# Nanobody variants against a bacterial NADAR domain-containing protein

The nanobody covered a patch of a bacterial NADAR domain-containing protein made of a strand, a helix and their adjoining loops, where hydrophobic side chains lay among charged ones. All structures and outcomes described here were computed, and none was measured in an experiment.

Target sequence: MYPDTDEQLNYATEETIYFFTPAFHPLDNFSAHAIEVWGVLFPTVEHAYQWKKFSLTRPDIAEQILLARSPDAVKKISDPNISNQPEDWHERRVSIMEEILRVKAEQHEDVREILKKTETRRIIENSPIDNFFGGGPDGNGKNIVGELWMKIRDELSTNID

Starting nanobody: QVQLQESGGGLVQAGGSLRLSCTTSGFTSSLKEVSWFRQAPGEEREFVGAILPSGDATDYADSVKGRFTISRDNAKNTFYLQMNSLKTEDTAVYYCAARTRIYAGNTAPEFYDYWGQGTQVTVSS

Folding the sequences together gives this model.
Amino acid sequence: MYPDTDEQLNYATEETIYFFTPAFHPLDNFSAHAIEVWGVLFPTVEHAYQWKKFSLTRPDIAEQILLARSPDAVKKISDPNISNQPEDWHERRVSIMEEILRVKAEQHEDVREILKKTETRRIIENSPIDNFFGGGPDGNGKNIVGELWMKIRDELSTNID
Amino acid sequence: QVQLQESGGGLVQAGGSLRLSCTTSGFTSSLKEVSWFRQAPGEEREFVGAILPSGDATDYADSVKGRFTISRDNAKNTFYLQMNSLKTEDTAVYYCAARTRIYAGNTAPEFYDYWGQGTQVTVSS
């Protein structure tokens, strides 16, 4: 369940961009930016990420994810199946997320334009829950999604020329 | 080339049951999803349900959940729509449709490559 109030989680200062669901911010994993990767067109990053988690070891779960019509429906499938994730998932998840976000940026001009508009500001996935991919409830999370976006942003700046 | 052919439509009383078949032929190994749609007079085609080729994963429109079941023959050439507890609002032309790419979570008719000719289902009160 995501917070009802998006203004408190989605804002910018001179130093930092904060984003989170449900604002449909283009950098959000739940945004409706379709991702074509691994031979599949996914409606969101969340679909692609959770599908990849199960695709090799639990194809039955992965097929349910392919039929999910929203990222919330994906979470209803994946959350009860946390114990069925691969043993090495914690070792792979950052590289898998990075691959997906690179493809998202590659395939969507509005995502690239928003990254450019962040300039040199810090980018934070302002999740009130997720301490690994997001900033967490107290802002002390690892913010891996934000870190990956800043990395991709920097690479876009060096490749434009 | 994939060809789809529906059968099993007809007239049935409300509360009754009917089983539709969709026979596939041609390059059927290329199919990634088979779905059922329906179209009532004056309305757009409406998604009814889908099955992935493995046969393990199915999804249904809310209006038919718990009443309709999609399954397939072990020979993998025929897909079924079992319709139970039929209502007059289920009256429509029913189509099977198929596609060769996976468009996860997207049920818009324009993303389906192949369509049958349709079979009429009429539910009388």

Residues are numbered sequentially along each chain, not by an antibody scheme. At the start, the binder's CDR2 loop met target helix residues E63, L66 and L67 and loop residue R69. Its CDR3 loop touched target strand residues E36, V40, L41 and F42 and also reached L66. Each round altered the running best, initially this design, and was compared with it.

(1) The first swaps were E33Q/D56G/Y103I. In the binder, E33 of CDR1 had no steady contact, D56 of CDR2 grazed target E63, and Y103 of CDR3 rested on target L41. Predicted binding improved, and the variant became the running best. Q33 brushed target L67, while G56 and I103 kept the earlier contacts. Binder A57 gained a backbone hydrogen bond to target E63, and binder T107 settled against target R69. No single swap could be credited.

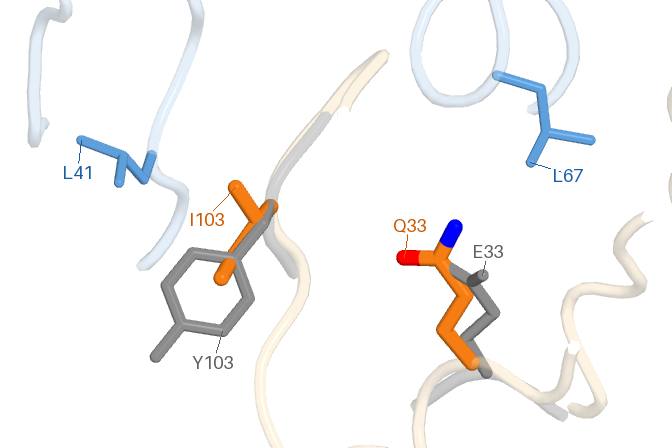
Y103I and E33Q near target L41 and L67, with old side chains gray, new ones orange and target residues blue. Each close-up shows one of several predicted models, with close polar atoms joined by dashes; the text follows the consensus of the predictions, so the two can differ.

(2) A57I enlarged a CDR2 alanine that lay against target E63 and bonded to it through the backbone. The modelled interface was far worse than that of the running best, and the swap was dropped. No reliable pose emerged, possibly because a branched side chain did not fit so close to the helix.

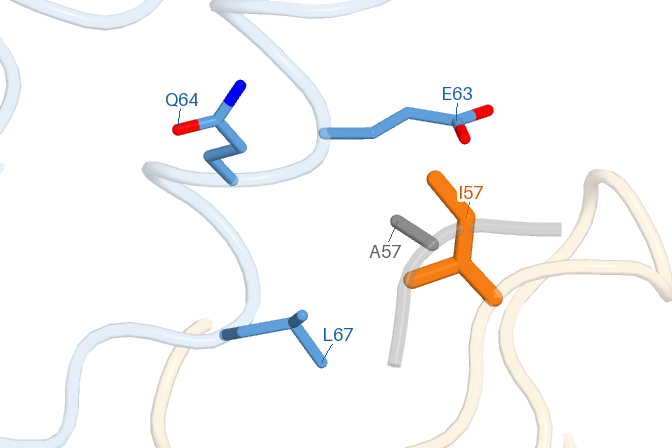
A57I beside target E63, Q64 and L67.

(3) L52Q/G56D/I102N changed CDR2 and CDR3. Binder L52 had contacted target E63, L66 and L67, and G56 had grazed E63. Binder I102 had rested on target V40 and L66, with a backbone hydrogen bond to L41. Predicted recognition of the target improved, and all three swaps were carried forward. Q52 retained only L67, D56 still grazed E63, and N102 kept V40 and the backbone bond. Binder Q33 now pressed on target L67, but binder A57 lost its hydrogen bond and binder R101 its salt bridge to target E36. These mostly reduced contacts did not explain the gain.

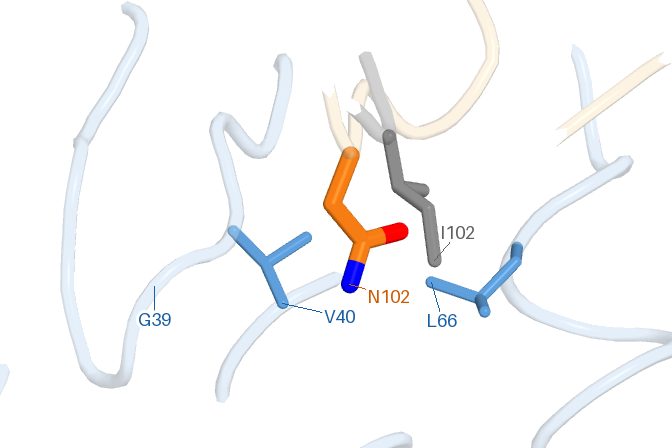
I102N beside target G39, V40 and L66.

(4) N102I restored isoleucine where the binder's asparagine touched target V40 and bonded to the L41 backbone. With it in place, predicted binding fell sharply, and N102 stayed. The variant could not be placed with confidence. Isoleucine had been accommodated in earlier designs carrying L52, so its cost probably depended on the surrounding sequence.

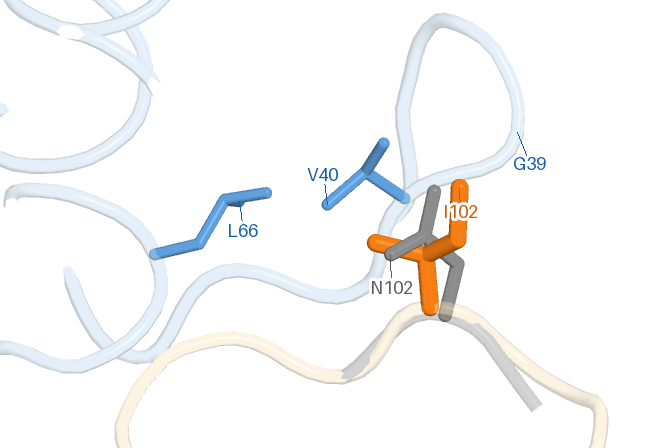
N102I beside target G39, V40 and L66.

(5) D59A removed a CDR2 carboxylate from a residue that lay against target L67 and formed a salt bridge with target R69. The binder's hold was predicted to loosen greatly, and D59 was kept. No dependable complex was obtained. Alanine cannot pair with arginine's positive charge, which suggested that the salt bridge, perhaps with the adjacent packing, anchored this loop.

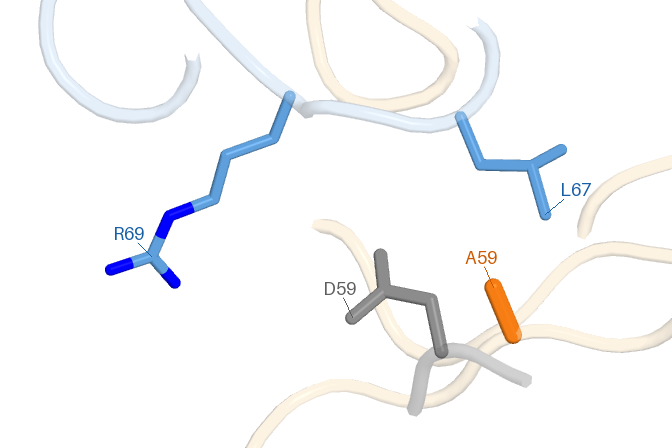
D59A beside target L67 and R69.

(6) Q52L returned leucine to a CDR2 position where glutamine contacted only target L67. Computed binding improved, making this the running best. L52 again spanned target E63, L66 and L67, although binder Q33 no longer pressed on L67. A nonpolar side chain probably suited the helix's leucines better than an amide, which needs hydrogen-bond partners when buried. The gain in round 3 had therefore likely come despite L52Q.

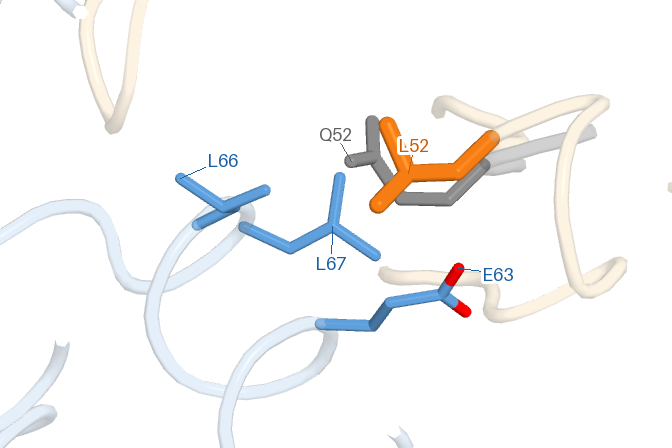
Q52L beside target E63, L66 and L67.

(7) R101S/N102S/I103T placed small hydroxyl side chains along CDR3. Binder R101 was again paired with target E36, N102 met target V40 and the L41 backbone, and I103 rested on L41. The predicted interface was far worse than that of the running best, and the set was discarded. Its pose was uncertain. Loss of the salt bridge and of nonpolar cover over the strand may both have contributed.

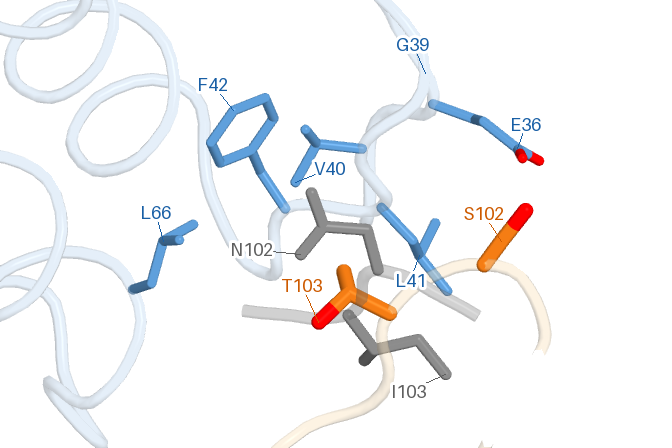
N102S and I103T, overlaid on the earlier pose, near target E36, V40, L41 and F42.

(8) N102Y introduced an aromatic ring where the binder's asparagine met target V40 and the L41 backbone. Modelled recognition was much poorer, and N102 remained. No convincing arrangement was found. The ring may have been too bulky to let the two backbones approach within hydrogen-bonding distance.

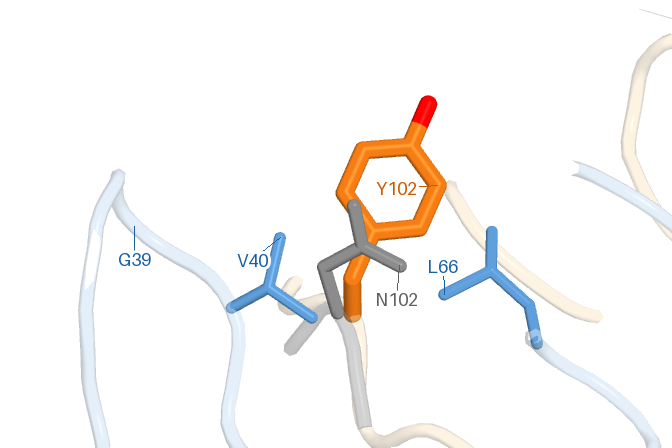
N102Y beside target G39, V40 and L66.

(9) L52F/D59F/R101Y put aromatics in place of the binder's leucine on the target helix and its charged partners for target R69 and E36. Predicted binding fell steeply, and the running best was unchanged. New contacts could not be assigned. Neither salt bridge could survive these swaps, a plausible cost, but their separate effects were unresolved.

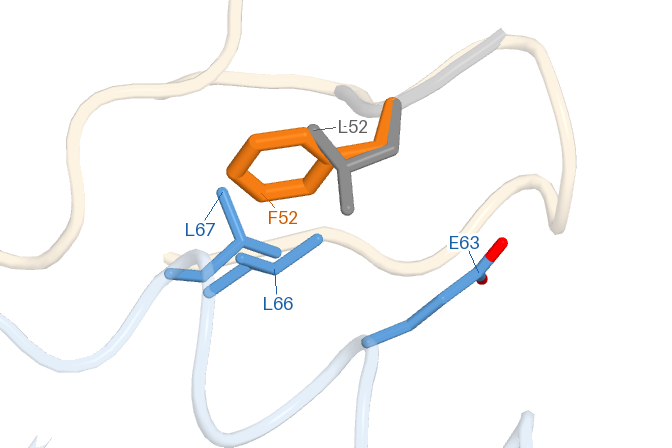
L52F, overlaid on the earlier pose, near target E63, L66 and L67.

(10) A50Y/R101Y/I103M altered a CDR2 alanine that brushed target L67, along with the CDR3 residues that met target E36 and L41. The hold on the target was expected to weaken greatly, and none of the swaps was kept. The binder had no well-defined placement. Crowding at position 50 or loss of the charge pair could have been responsible, and a cost from methionine was not excluded.

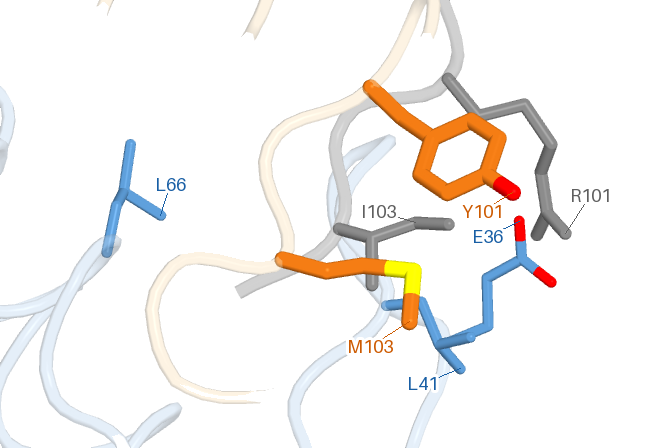
I103M and R101Y, overlaid on the earlier pose, near target E36, L41 and L66.

(11) In D56H/A104M/G105Y, the replaced aspartate had only grazed target E63. In CDR3, A104 had bonded to the target L41 backbone and nestled against F42 and L66, while G105 had bonded to the L66 backbone. Computed binding worsened greatly, and the variant was set aside. No trustworthy pose resulted. Larger side chains at 104 and 105 may have pushed the loop away from its backbone partners.

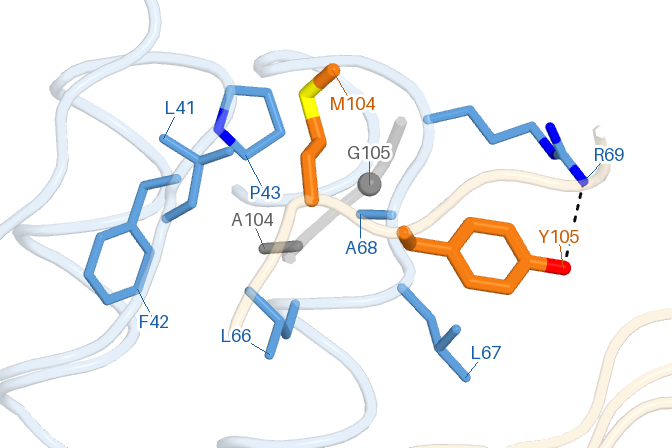
A104M and G105Y near target L41, F42, L66 and L67.

(12) L52F alone enlarged the binder leucine lying against target E63, L66 and L67. The modelled interface was far worse than that of the running best, so L52 stayed. The binding geometry was unresolved. Since glutamine had been tolerated here and leucine preferred, the site appeared to reward hydrophobicity only within a limited size and shape.

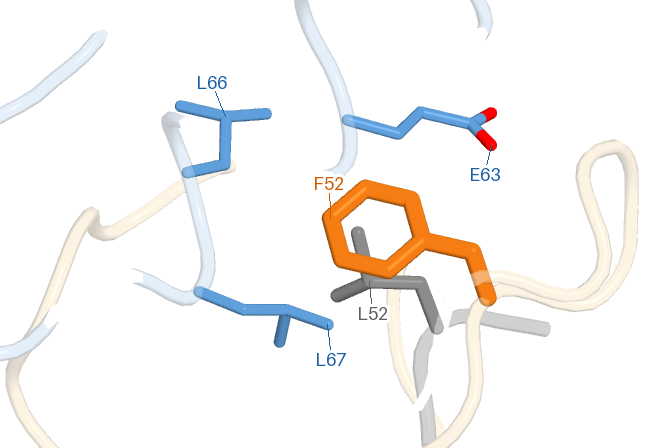
L52F beside target E63, L66 and L67.

(13) L52Y/N102S/A104W changed the binder's leucine on the helix, its asparagine on target V40, and its alanine against target F42 and L66. Predicted recognition was far poorer, and the swaps were rejected. The complex could not be modelled reliably. Tyrosine may have shared phenylalanine's difficulty at 52, and tryptophan may have overfilled the alanine site, but neither was tested alone.

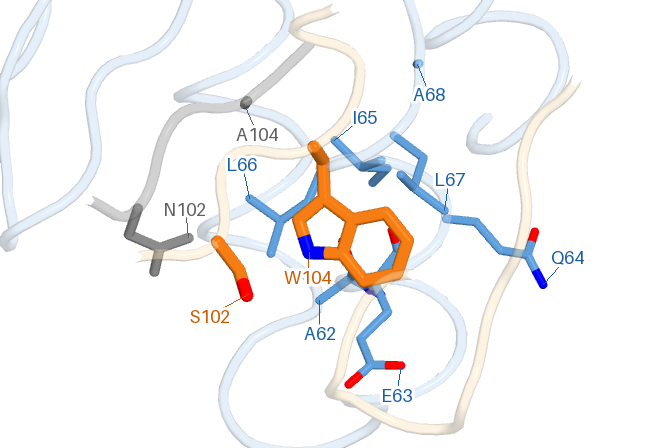
A104W and N102S, overlaid on the earlier pose, with target residues A62 through A68.

(14) F111L shortened a CDR3 side chain that made only glancing contact with target L41. Predicted binding stayed about level, and the running best kept F111. L111 had no persistent target contact, consistent with a peripheral position that contributed little.

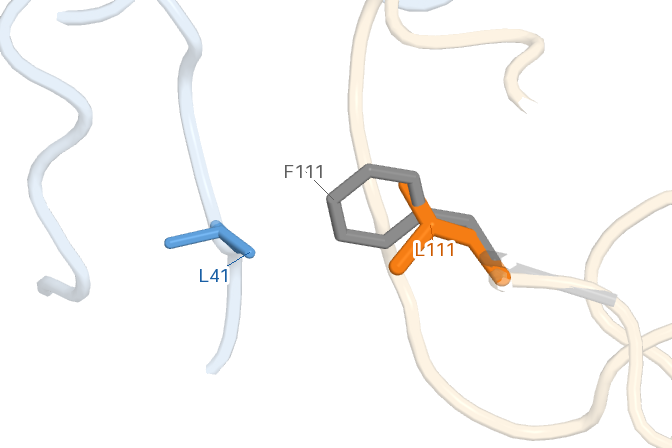
F111L near target L41.

(15) G105R added a long, charged side chain to the CDR3 glycine bonded to the target L66 backbone. The binder's hold was predicted to loosen severely, and glycine was retained. No clear docking arrangement remained. Lack of room, a backbone shape favoring glycine, or repulsion from target R69 could each account for this.

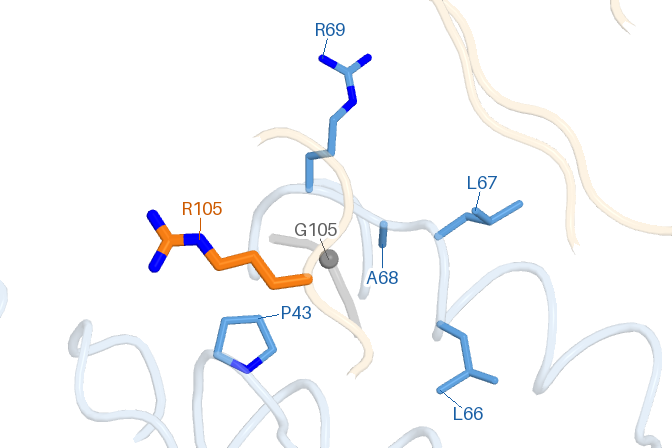
G105R, overlaid on the earlier pose, near target P43, L66 and R69.

(16) L52K/A104Y/T107D replaced the binder's leucine on the helix, its alanine against target F42 and L66, and its CDR3 threonine against target R69. Computed binding was much worse, and the running best stood. The pose was too uncertain to show whether D107 paired with R69. Any such benefit may have been outweighed by charge on the hydrophobic patch or bulk at 104.

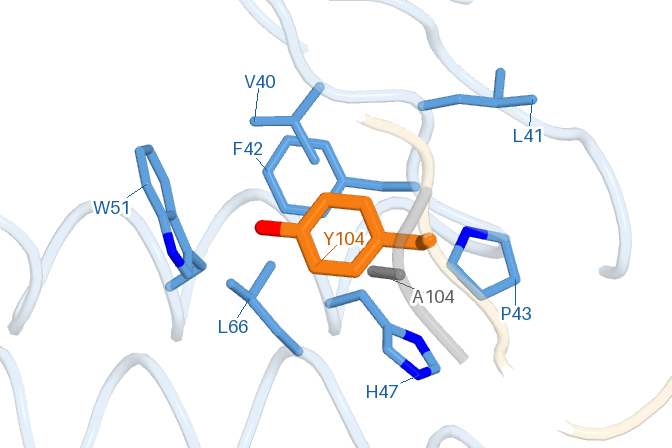
A104Y, overlaid on the earlier pose, near target L41, F42, W51 and L66.

(17) A50S added a hydroxyl to the CDR2 alanine that lightly touched target L67. The predicted interface was about equal to that of the running best, and A50 was kept. S50 made the same faint contact, suggesting that either small residue fitted.

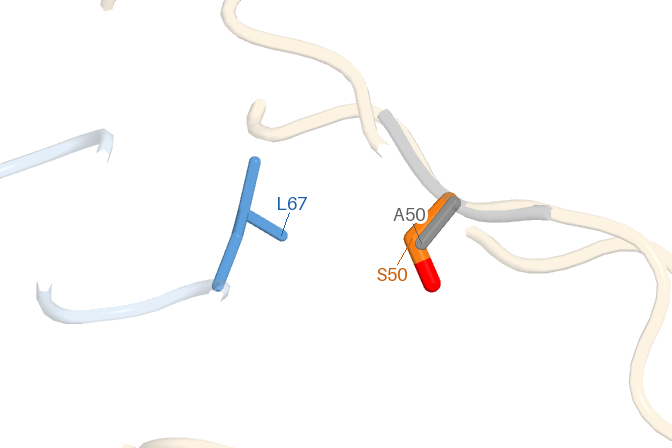
A50S near target L67.

The best design overall came from round 6. It differed from the start by E33Q/I102N/Y103I, ranked far above it in predicted binding, and had a confidently modelled interface.

Final nanobody: QVQLQESGGGLVQAGGSLRLSCTTSGFTSSLKQVSWFRQAPGEEREFVGAILPSGDATDYADSVKGRFTISRDNAKNTFYLQMNSLKTEDTAVYYCAARTRNIAGNTAPEFYDYWGQGTQVTVSS

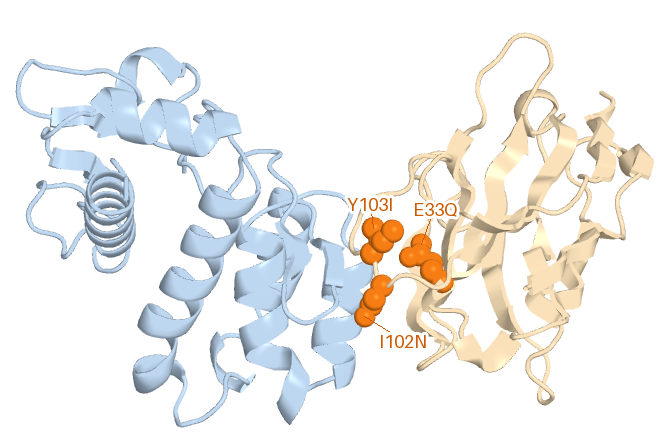
The final complex, with the target pale blue, the binder pale orange and side chains differing from the start as orange spheres.

On the helix side, the predictions favored a medium-sized aliphatic residue, binder L52, against target E63, L66 and L67, with binder S54 and the G55 backbone hydrogen-bonding to E63. They also favored an acidic residue, binder D59, opposite target R69, which was further held by binder F47, T107 and the Y60 backbone.

Along the strand, the favored binder bonded to the target L41 backbone through N102 and A104, covered L41 with nonpolar I103, and paired R101 with target E36. Binder G105 bonded to the target L66 backbone. Single swaps supported asparagine at 102 and glycine at 105, whereas the preferences at 101, 103 and 104 rested on contacts and combined swaps. The predictions argued against removing the charge at 59, placing aromatics at 52 or 102, and adding bulk at 57, 105 and probably 104.